The target was the small ribosomal subunit protein bS6 from a Latescibacteria bacterium. The site lay on one face of its β-sheet and the adjoining loops, and the binder was a nanobody (VHH).

Target sequence: MQRIYEMVVVLDPQLEDEGREAAIGRIKDLLSARGGEVLSVEHWGVRRLAYEIRKRRQGYYILFFFRADGSTIPEFERNLNMDDAVLRHLIIVSEENPTAQEAA

Starting nanobody: EVQLVESGGGLVQPGGSLRLSCAASGFTSKLYVDAWFRQAPGKEREGVSGIIARVGLIYYADSVKGRFTISSDNAKNTVYLQMNSLRPEDTAVYYCARGGPRAAFNFGNPKGWYWGKGTLVTVSS

In silico complex, binder last:
């Protein structure tokens, strides 16, 4: 069963536009290869970090909404952890579930 | 059941400092933004600062950068705003708020936030 997820991704702030687009592309490919789909990509841009991550004091923040089968999330996270462009990520199940709302 | 309780407001002279606190309870979400907003008389409520501790994000409005510092204590489920070099234009009711990550991307939009009651800060000579 597919569910809607929210994900914050923190990218290396030294990436240029092409590098950021490549990282986003890799994320989309990982999800689509396993039957998922990115629903939206919202750029927050470069922000100050509350604490250092991999010796960076800034990060490029992106909010993703995506649909995926929950069984594919562990492998997806493992791939994100191995991606040098990704400083940090956090995934949660979205509180807004269109299927649940329509069923009511 | 969810609750945000602000404290630490008061009267202070220009150039002075105050530390606001916000205690959260009843929330179960694993990804959230803690934020401070303020509303001066006759003005719209505006975002001041925010933090997503779990991903290391921190944010300040241009008007408070260098003077205000947001921090959090996860063990106490409490967020703080240290306000230094206060100016008369900082006079406002300050609100603690908690929202999901989408709310943080639209920091100036009041929709999608759970709000505290507010605490009054008055900066006057």
């Amino acid at each position: 069963m597919q569910r809607i997820y929210e994900m914050v991704v923190v990218l290396d702030p030294q990436l240029e536009d092409e590098g950021r687009e490549a990282a986003i592309g890799r994320i989309k490919d990982l999800l689509s290869a396993r039957g998922g789909e990115v629903l939206s990509v919202e750029h927050w841009g470069v922000r100050r970090l509350a604490y250092e991550i991999r010796k960076r004091r800034q990060g490029y923040y992106i909010l993703f909404f995506f649909r995926a089968d929950g069984s594919t999330i562990p492998e997806f996270e493992r791939n994100l952890n191995m991606d040098d462009a990704v400083l940090r990520h956090l995934i949660i199940v979205s509180e807004e579930n269109p299927t649940a709302q329509e069923a009511a | 059941e969810v609750q945000l309780v602000e404290s630490g407001g008061g009267l202070v002279q220009p150039g002075g400092s105050l530390r606001l606190s916000c205690a959260a309870s009843g929330f179960t979400s694993k990804l959230y933004v803690d934020a401070w907003f303020r509303q001066a008389p006759g003005k719209e409520r505006e975002g001041v600062s925010g933090i997503i501790a779990r991903v290391g994000l921190i944010y300040y409005a241009d008007s408070v950068k260098g003077r205000f510092t947001i921090s959090s204590d996860n063990a106490k489920n409490t967020v703080y705003l240290q306000m230094n070099s206060l100016r008369p234009e900082d006079t406002a009711v300050y609100y603690c708020a908690r929202g999901g990550p989408r709310a943080a991307f639209n920091f100036g939009n009041p929709k999608g936030w759970y709000w505290g009651k507010g605490t009054l800060v008055t900066v006057s000579s």

All structures and changes in binding were computed, and none was measured experimentally. Residues were numbered sequentially along each chain, not by an antibody scheme. Every substitution was made in the nanobody, on the best design so far (the reference), and compared with it.

In step 1, R54P and G56R together were predicted to impair binding. In CDR2, R54 had rested on target L90, while the G56 backbone had hydrogen-bonded to target A50, Y51 and Y61. The variant could not be placed reliably. Proline restricts the backbone and arginine adds bulk, but their effects were not separated.

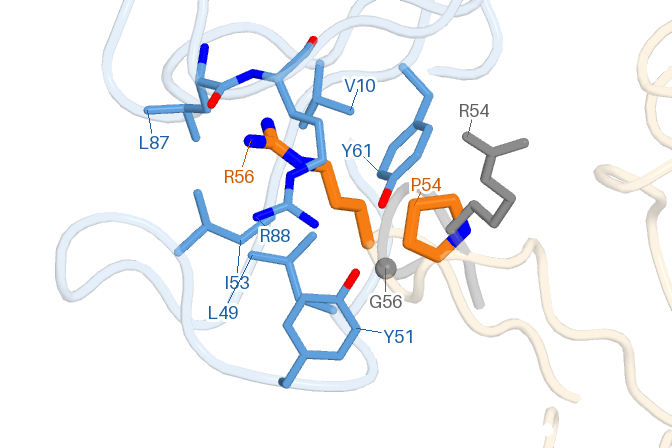
R54P and G56R overlaid on the reference pose near target Y51, Y61 and R88, with old side chains gray, new ones orange and target residues blue. In every panel, a dashed line is a polar contact in that particular model; only those that persist from model to model count as bonds in the text.

Step 2, A104D in CDR3, ranked lower. The alanine had lain against target W44, and the aspartate variant had no dependable pose. A carboxylate may be costly to desolvate beside that indole ring.

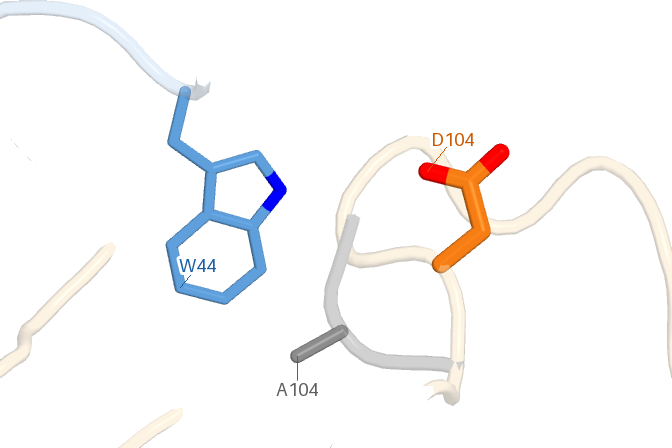
A104D overlaid on the reference pose beside target W44.

Predicted affinity fell in step 3 with L31I and G56D. L31 in CDR1 had touched target L90 and I92, and G56 had supplied backbone hydrogen bonds. The modelled arrangement became uncertain, and either the altered branching at 31 or the charge at 56 could have been responsible.

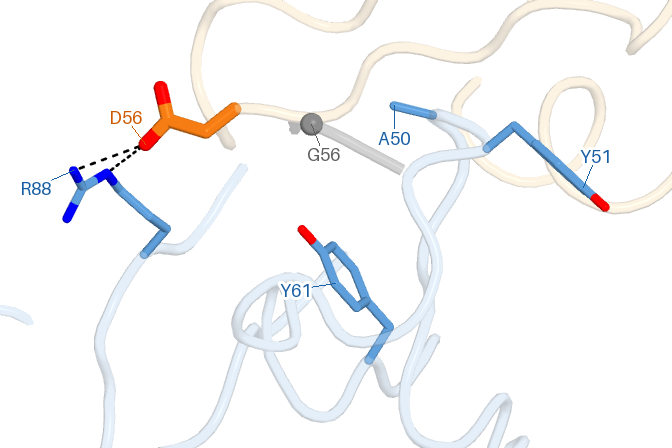
G56D near target A50, Y51, Y61 and R88.

R102I, in step 4, was predicted to be harmful. This CDR3 arginine had formed a salt bridge with target E42 and leaned on target L63 and F65. No reliable complex emerged with isoleucine, suggesting that hydrophobicity could not replace arginine's reach and charge.

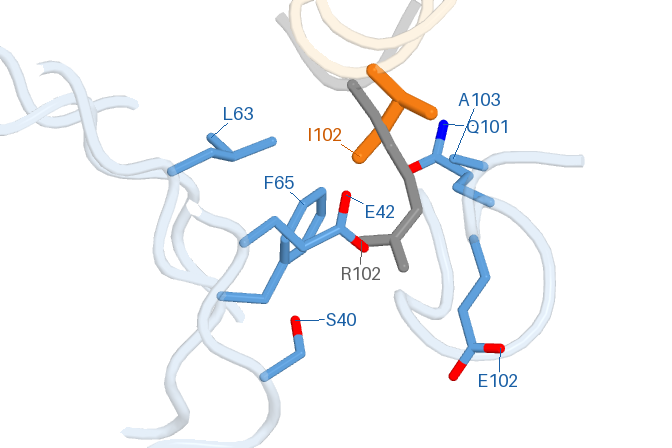
R102I near target E42, L63 and F65.

Step 5 introduced G56S, which was predicted to be harmless but brought no gain. Serine kept the backbone bonds to target A50 and Y61, and both touched and hydrogen-bonded to target Y51. There appeared to be room for a small side chain. The starting design remained the reference.

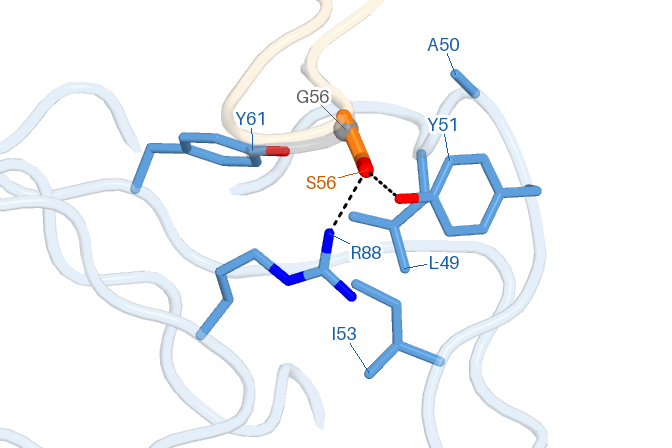
G56S near target A50, Y51 and Y61.

In step 6, V55T ranked lower. This CDR2 valine had nestled against target V8, Y61 and L90, with a backbone bond to Y61. The variant's position on the target was unresolved. Threonine is nearly the same shape, so the likely cost was a hydroxyl in a nonpolar setting.

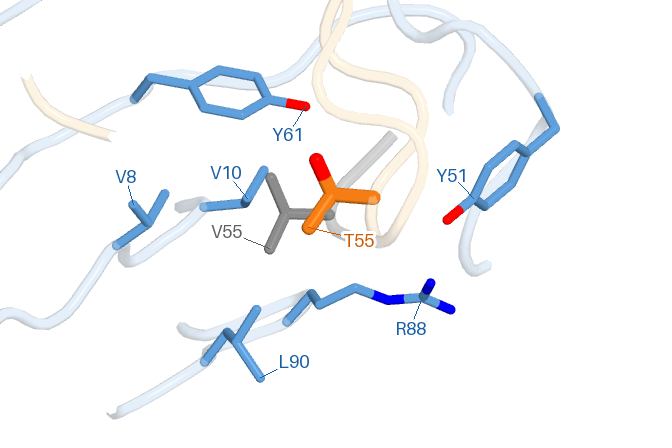
V55T overlaid on the reference pose near target V8, Y61 and L90.

Step 7 combined R54W with P101Y and was predicted to impair binding. R54 had contacted target L90, and P101 in CDR3 had contacted target E6 and L63. With both aromatic rings present, no trustworthy pose was found, and the loss could not be assigned to either.

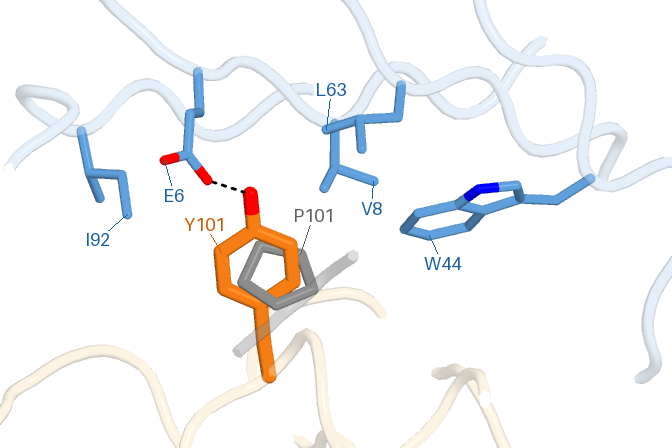
P101Y near target E6, V8, W44 and L63.

With F105V in step 8, predicted affinity rose sharply. The CDR3 phenylalanine had spread across target E42, W44, I62 and L63, whereas valine retained only W44 of these. However, the backbones of nanobody V105 and A104 now bonded to target R47, and framework Y60 met target R48, although P101 left target L63. Removing the ring perhaps let the loop settle differently. This variant became the reference.

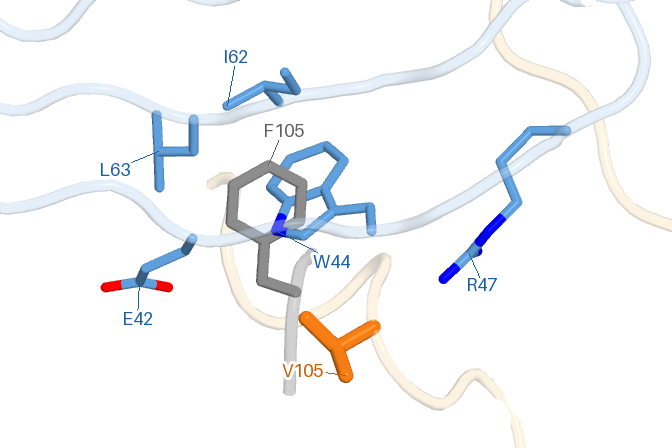
F105V near target E42, W44, R47 and L63.

Step 9, G56A with I58V, ranked higher, and both were carried forward. A56 kept the backbone bonds to target A50 and Y61 and added contact with target Y51. V58, also in CDR2, still paired with the backbone of target R48 and touched R48 and A50, but lost target L49. The added methyl at 56 may have filled a small gap, though neither substitution was tested alone.

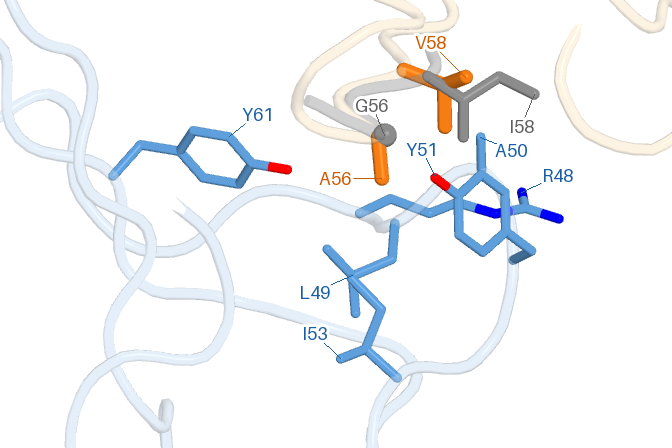
G56A and I58V along target R48, L49, A50 and Y51.

V55L and G112S, in step 10, were predicted to be very harmful. V55 had fitted against target V8, Y61 and L90, while G112 in CDR3 had made no persistent contact. The variant could not be positioned with confidence. Leucine may have overfilled the valine's space, but an effect of serine on loop shape remained possible.

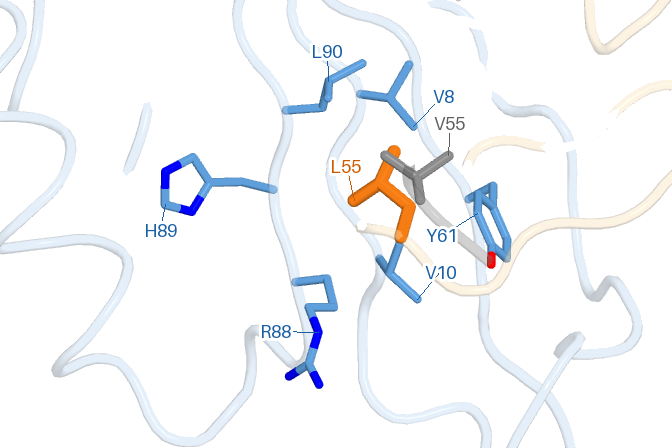
V55L near target V8, Y61 and L90.

In step 11, L57A ranked much lower. The CDR2 leucine had spanned target W44, R47 and Y61. Alanine kept only its contact and backbone bond with Y61, and neighboring A56 lost its own bond to that residue. Leucine thus seemed both to cover this surface and to steady the loop.

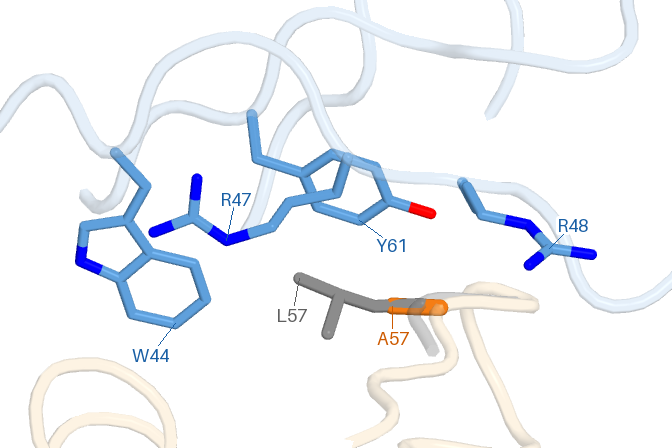
L57A near target W44, R47 and Y61.

V105Q left predicted affinity essentially unchanged in step 12. Glutamine preserved the contact with target W44 and the backbone bond to target R47, and added a hydrogen bond to target E42. That bond may only have repaid the cost of desolvating the amide. Valine was retained.

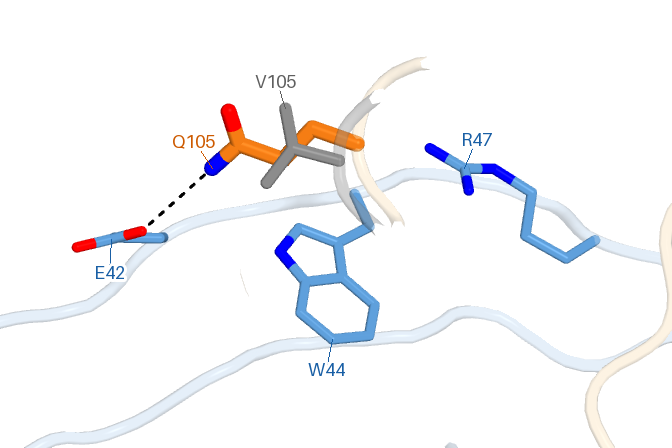
V105Q near target E42, W44 and R47.

Step 13, P101Y alone, was predicted to improve binding greatly. In the reference, proline had touched only target W44. Tyrosine reached target E6, V8, W44 and L63 and hydrogen-bonded to E6, an arrangement suited to a broad ring with a polar tip. Nanobody V58 also gained target L49, while nanobody I52 lost target W44. The substitution was kept. Its contrasting result in step 7 might reflect the accompanying R54W or the bulky F105 then present.

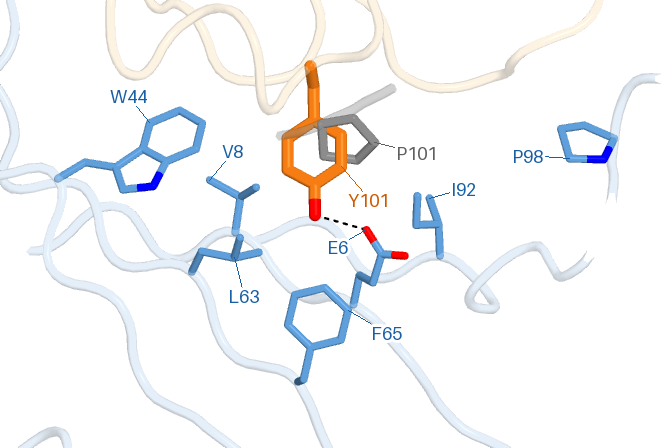
P101Y near target E6, V8, W44 and L63.

Predicted affinity dropped steeply in step 14, which paired L57A with V105L. A57 again lost target W44 and R47, and L105 touched W44 but lacked the backbone bond to R47. Nanobody A104 also lost its R47 bond, and Y101 left target V8. Because L57A alone had ranked much lower, the contribution of V105L was unclear.

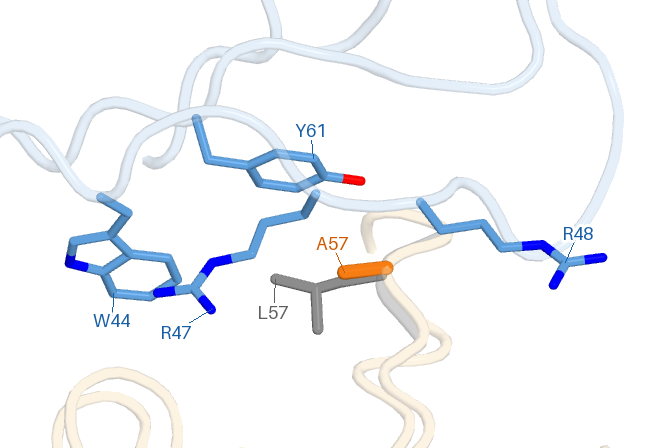
L57A near target W44, R47, R48 and Y61.

In step 15, A56N and L57T were predicted to impair binding severely. The original pair had bonded to target A50 and Y61 through the backbone and lain against target W44, R47, Y51 and Y61. No credible pose remained. Crowding at 56 and lost hydrophobic cover at 57 were both plausible causes.

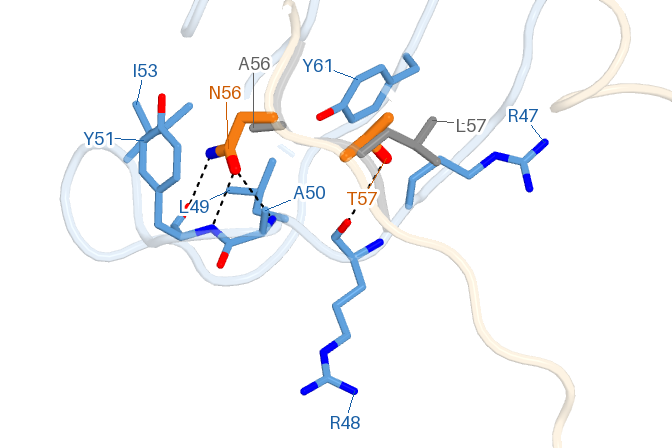
A56N and L57T near target R47, A50, Y51 and Y61.

V58Q ranked far lower in step 16. Glutamine kept valine's backbone pairing with target R48 and its contacts with target R48, L49 and A50. It added a hydrogen bond to the L49 backbone, and nanobody A53 gained one to target Y51. In CDR3, however, A104 lost target W44 and V105 lost its bond to target R47. The longer, polar side chain may have shifted the nanobody at the expense of that loop.

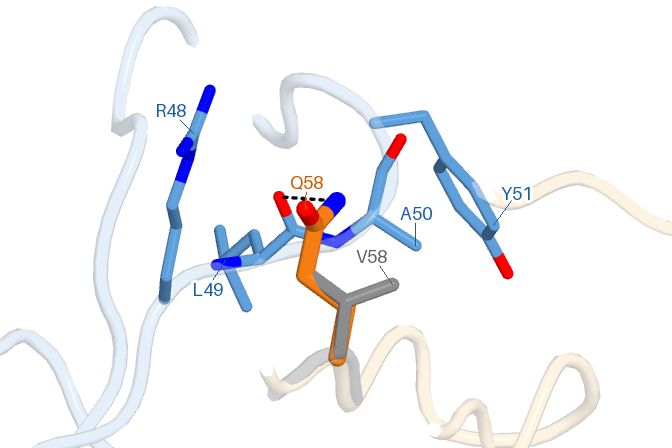
V58Q beside target R48, L49 and A50.

Step 17, S29F with Y32H, was predicted to be helpful, and both were kept. Neither CDR1 position touched the target consistently before or after, so direct contacts did not explain the gain.

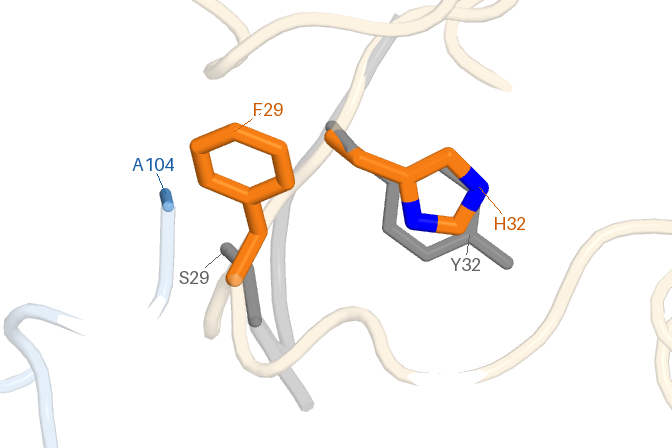
S29F and Y32H, shown with the target's A104.

This design was the best overall and ranked far above the start, with a confidently predicted interface. It carried S29F, Y32H, G56A, I58V, P101Y and F105V.

Final nanobody: EVQLVESGGGLVQPGGSLRLSCAASGFTFKLHVDAWFRQAPGKEREGVSGIIARVALVYYADSVKGRFTISSDNAKNTVYLQMNSLRPEDTAVYYCARGGYRAAVNFGNPKGWYWGKGTLVTVSS

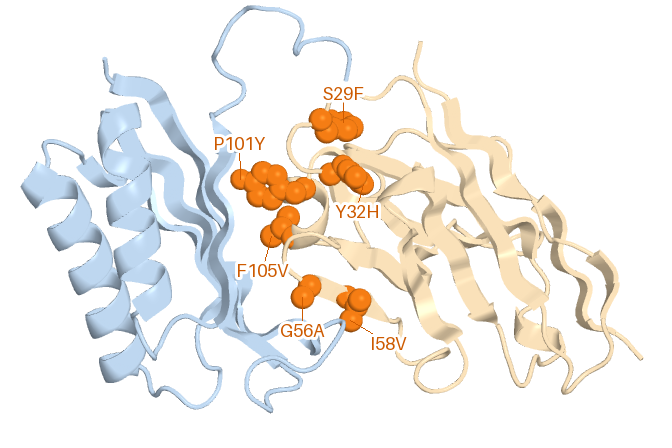
The final complex, with the target pale blue, the nanobody pale orange and side chains that differ from the start as orange spheres.

Overall, the predictions favored a CDR2 whose backbone at 55–58 hydrogen-bonded to target R48, A50 and Y61. Its preferred side chains were valine at 55 against target V8, Y61 and L90, a small residue at 56, leucine at 57 across target W44, R47 and Y61, and a compact hydrophobic residue at 58. In CDR3, they favored tyrosine at 101 reaching target E6, arginine at 102 pairing with target E42, and alanine at 104 on target W44. At 105, valine or glutamine, both compatible with a backbone bond to target R47, was preferred to phenylalanine. Nanobody L31 and R54 remained against target L90, but were never varied alone.

The predictions disfavored threonine at 55, shortening 57, glutamine at 58, isoleucine at 102 and aspartate at 104. Larger residues at 55 and anything beyond serine's size at 56 also fared poorly, though only in paired substitutions. An added hydrogen bond did not by itself raise predicted affinity, and the favored designs kept both CDR2 and CDR3 seated on the target.